Client: My target is an SsgA family sporulation/cell division regulator from Amycolatopsis: MTAHGAFVSFRGHEHHHTLGRRFECMGGCSIDLSYLASNPYIVELEVIRDGTYRRWEISRELLVEGMTEPAGLGMVHVCPTGGMPGRVSVIKRVALATHVELILPRRRLQELLDRSHDIVPAGAESDHYGWDAVFAALGGGC

My starting binder is this nanobody: QVQLVESGGGLVQPGRSLRLSCAASGYTLRYSILAWYRQAPGKQRELVASIWFDGYTEYADSVKGRFTISRDNGKNTVYLQMNSLKPEDTAVYYCNVEFEDYWGQGTQVTVSS

Where do they meet?

Consultant: On a patch of target strands and loops that includes H77, I91, R93 and H99. All three CDRs contribute, with nanobody W52 and F99 both lying against target I91. Numbering is sequential along each chain. Every structure and effect on binding here comes from computation rather than experiment. Each step is compared with the baseline, the best design so far.

Client: How would F99Y and E100V in CDR3 change the interaction?

Consultant: They are predicted to strengthen it, and become part of the baseline. Y99 keeps the packing against target H17, I91 and E101 and the backbone hydrogen bond to G82, while adding a hydrogen bond to target H99. V100 stays on target C79 but leaves P70. Elsewhere, nanobody E58 trades target L19 for a hydrogen bond to H99. Neither edit can be credited alone.

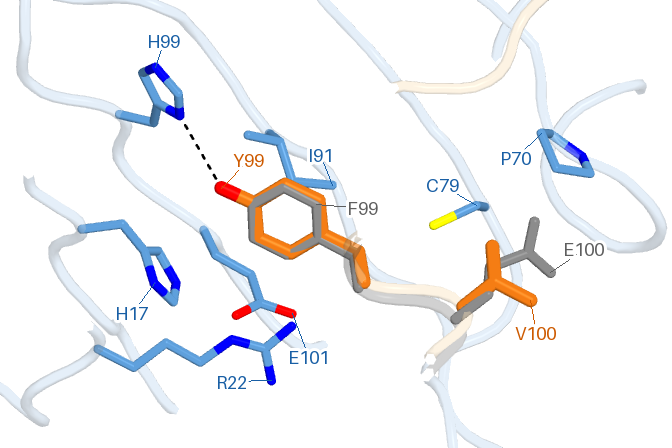
F99Y and E100V near target H17, C79 and H99, with old side chains gray, new ones orange and target residues blue. Throughout, dashed lines are the polar contacts of just the one model drawn; the discussion ignores those that don't recur across predictions.

Client: Tell me what Y31L and E98H do to affinity.

Consultant: They sharply lower predicted affinity. Y31 in CDR1 rests on target A71 and makes a backbone hydrogen bond to target H77, while E98 in CDR3 has no steady partner. Losing the tyrosine may be responsible, but the variant has no reliable pose to show it.

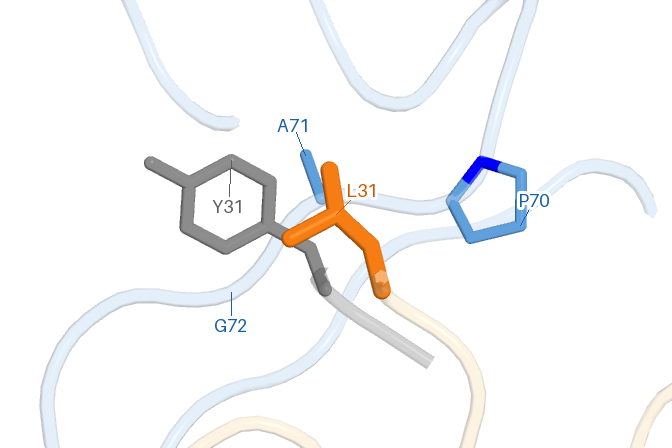
Y31L beside target P70, A71 and G72.

Client: Do W52F and V100E favour binding or disfavour it?

Consultant: They strongly disfavour it in the model, leaving the pose uncertain. W52 in CDR2 spans target M75, H77, I91, R93 and H99. Phenylalanine may cover too little of that surface, while glutamate returns a charge beside target C79.

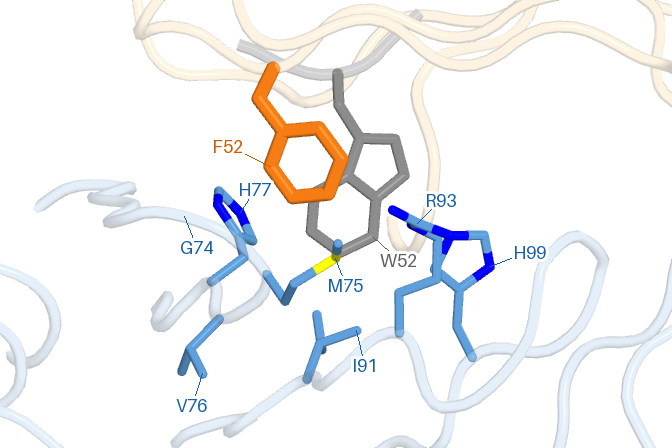
W52F among target H77, I91, R93 and H99.

Client: Could I33L and Y59F weaken the interaction?

Consultant: Yes, the predicted loss is large. I33 in CDR1 sits against target H77, while Y59 in CDR2 only grazes target L19. Leucine's different branching might fit poorly, but there are no dependable new contacts to check.

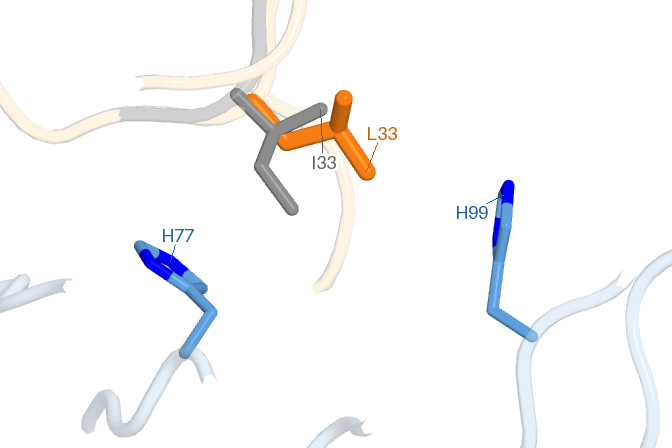
I33L beside target H77 and H99.

Client: Do Y31T and W52K leave affinity intact?

Consultant: No, computed affinity drops steeply, and the nanobody cannot be placed with confidence. Both aromatic rings go, and lysine would put a positive charge near target R93, which may repel it.

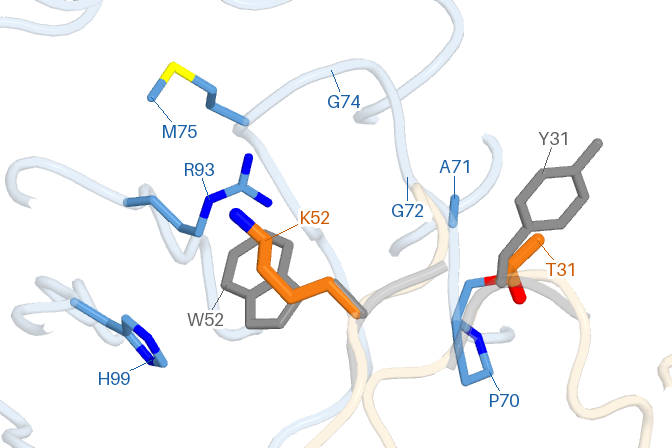
W52K and Y31T, laid onto the earlier pose, near target A71, R93 and H99.

Client: How would I33L with E98S change the interaction?

Consultant: It is expected to become much weaker, with no clear pose. I33L has now fared badly with different companions, casting suspicion on altered packing against target H77 without isolating it.

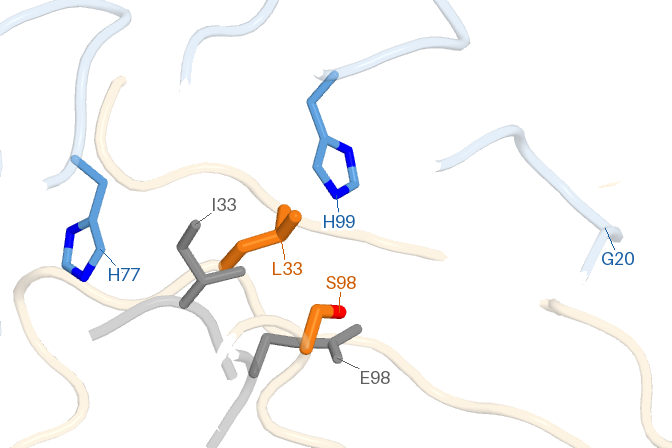
I33L and E98S with target G20, H77 and H99.

Client: Tell me what Y56T and Y59F do to affinity.

Consultant: They lower it greatly in the prediction. Y56 in CDR2 leans on target R93, and aromatic rings suit arginine's flat charged group. Threonine is probably too short to substitute, though the new contacts are unresolved.

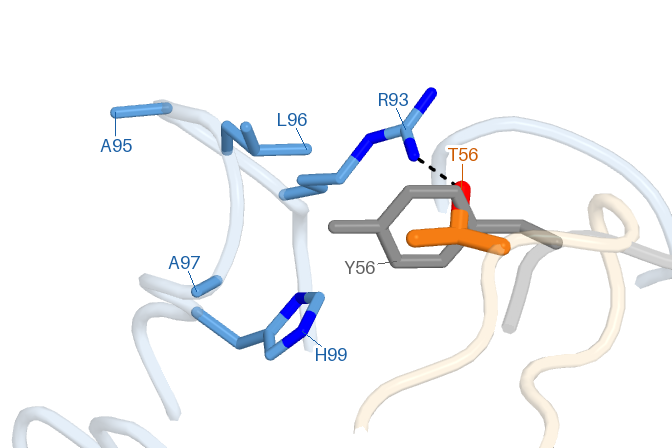
Y56T near target R93, L96 and A97.

Client: Do W52E and Y99H favour binding or disfavour it?

Consultant: The model heavily disfavours them and offers no trustworthy arrangement. Both original rings cover target I91, a nonpolar side chain that a carboxylate and a smaller, polar ring would probably suit poorly.

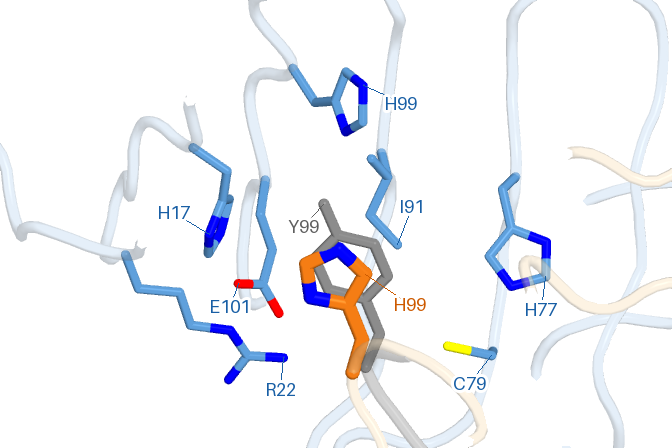
Y99H, laid onto the earlier pose, near target H17, I91 and H99.

Client: Could Y31V and Y99D weaken the interaction?

Consultant: Yes, severely, by prediction. They remove the rings lying against target A71 and I91. Aspartate might also repel target E101, although the variant's placement is uncertain.

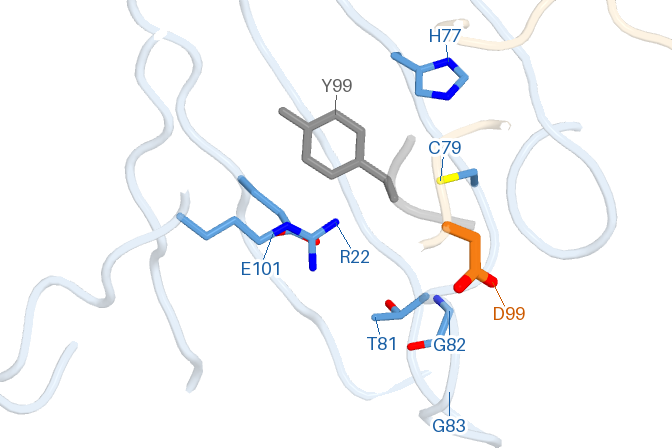
Y99D, laid onto the earlier pose, near target C79, G82 and E101.

Client: Do Y27S and F53Y leave affinity intact?

Consultant: No, predicted affinity actually increases, so both join the baseline. In CDR2, Y53 retains contact with target G72 and H77, leaves L73, and hydrogen bonds to the target backbone at G74 and V76. In CDR1, S27 gives up target P70, and elsewhere nanobody W52 loses target M75. The added hydroxyl plausibly outweighs those losses, but the serine could also contribute.

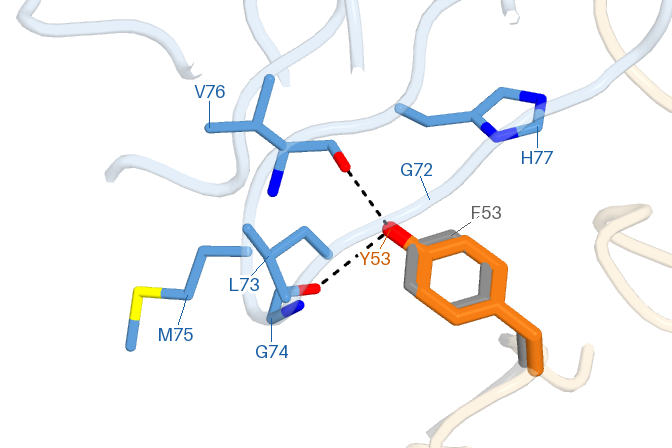
F53Y beside target G72, G74, V76 and H77.

Client: How would Y31D and Y99K change the interaction?

Consultant: They would weaken it greatly, the model suggests, with no convincing pose. Charges replace the rings on target A71 and I91. Lysine could in principle pair with target E101, but nothing here suggests that compensates.

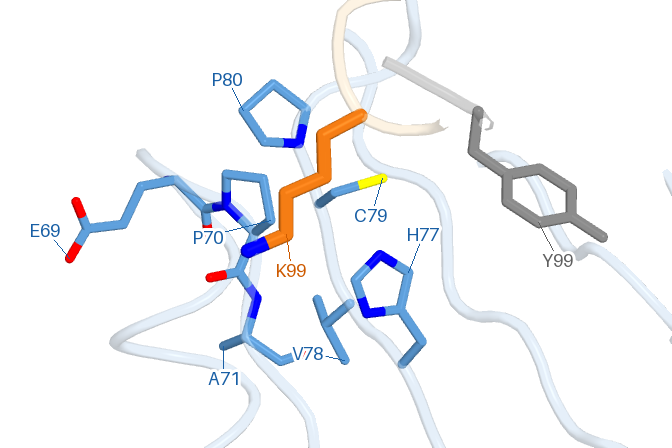
Y99K, laid onto the earlier pose, near target P70, H77 and C79.

Client: Tell me what Y56E and Y99A do to affinity.

Consultant: Computed affinity falls a long way. In this baseline, Y56 lies against target R93 and hydrogen bonds to the backbone of target A97. Glutamate probably cannot reproduce that, and alanine lacks Y99's reach. Where the variant would sit is unclear.

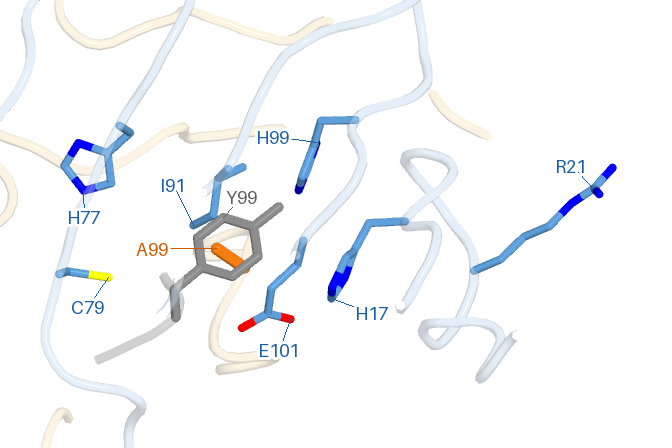
Y99A among target H17, I91, H99 and E101.

Client: Do Y99F and V100E favour binding or disfavour it?

Consultant: They strongly disfavour predicted binding. F99 keeps the ring packing and the backbone bond to target G82, but loses the hydrogen bond to target H99. E100 touches target P70 as well as C79. This reversal supports the first step, without separating the hydroxyl's value from the charge's possible cost.

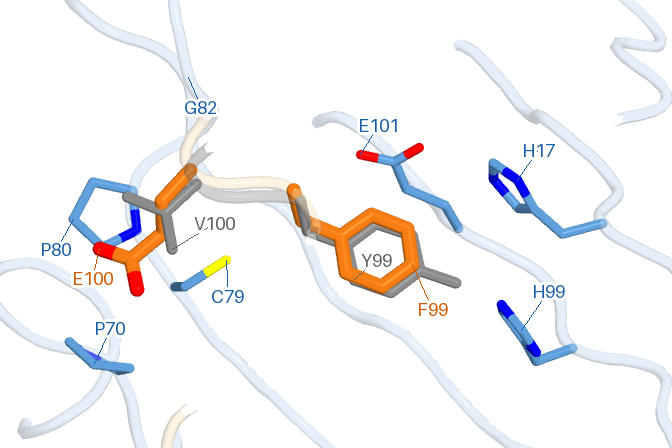
Y99F and V100E near target P70, C79 and H99.

Client: Could Y31R and D54N weaken the interaction?

Consultant: Yes, the modelled loss is large. R31 stays on target A71 and gains a salt bridge to target E65. In CDR2, N54 exchanges a salt bridge with target R93 for a hydrogen bond to the backbone of target G74, and nanobody W52 loses target H77. The new contacts apparently do not repay what is lost.

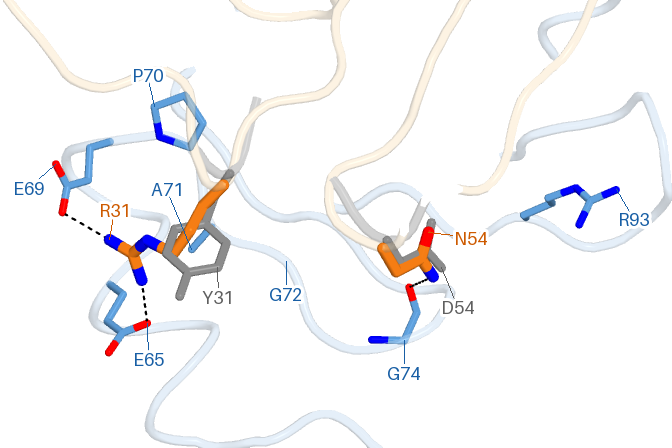
Y31R and D54N with target E65, A71, G74 and R93.

Client: Do I33N and Y99H leave affinity intact?

Consultant: No, it is predicted to drop sharply, and no firm pose emerges. Asparagine makes the side chain facing target H77 polar, while histidine may be too short to reproduce tyrosine's bond to target H99.

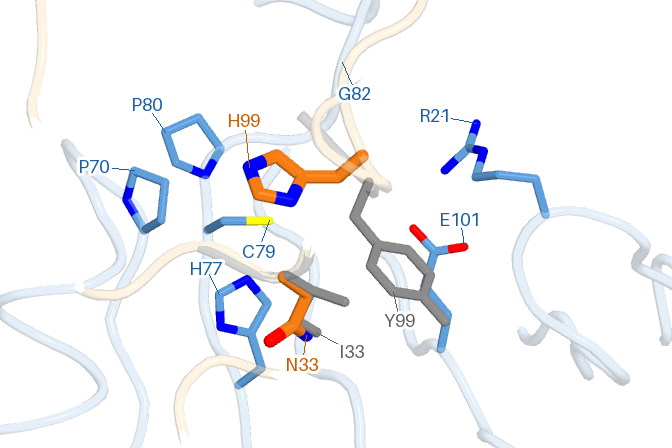
Y99H and I33N, laid onto the earlier pose, near target H77, C79 and E101.

Client: How would I33L and Y56L change the interaction?

Consultant: The prediction is a much weaker interaction, with unreliable geometry. Leucine is hydrophobic, but lacks both isoleucine's shape against target H77 and tyrosine's ring and hydroxyl near target R93 and A97. Either difference could matter.

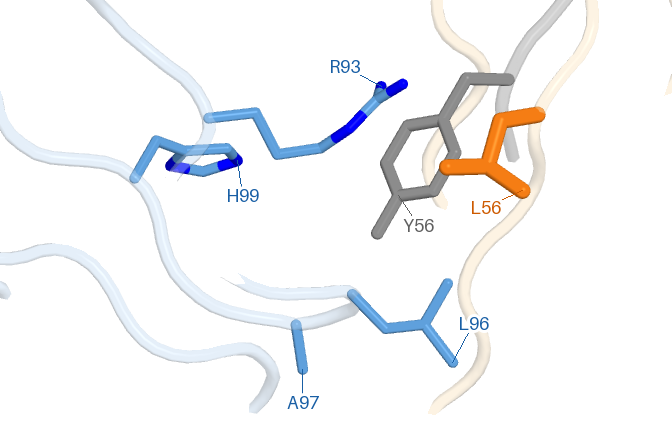
Y56L beside target R93, L96 and A97.

Client: Which design comes out best overall?

Consultant: The one carrying Y27S, F53Y, F99Y and E100V, predicted to bind far better than the start: QVQLVESGGGLVQPGRSLRLSCAASGSTLRYSILAWYRQAPGKQRELVASIWYDGYTEYADSVKGRFTISRDNGKNTVYLQMNSLKPEDTAVYYCNVEYVDYWGQGTQVTVSS

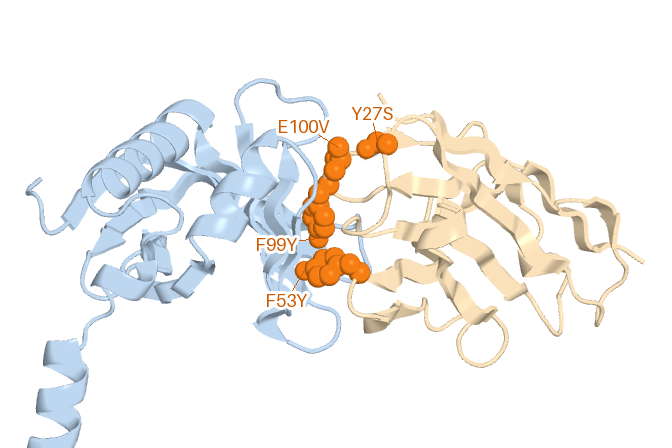
The final complex, with the target pale blue, the binder pale orange and side chains that differ from the start as orange spheres.

Client: What does this target want from a binder?

Consultant: The predictions favour aromatic packing reinforced by hydrogen bonds. In CDR2, that means broad W52 across target H77, I91, R93 and H99, Y53 reaching the target backbone at G74 and V76, and acidic D54 with aromatic Y56 at target R93. In CDR3, they favour Y99 bonded to target H99, with small, nonpolar V100 on target C79. In CDR1, they favour keeping Y31 on target A71 and I33 on target H77, whereas Y27 appears dispensable.

They argue against shrinking or charging the rings at nanobody positions 31, 52, 56 and 99, and against assuming that conservative edits such as I33L are safe. Because the edits come in pairs, each single-position preference remains an inference.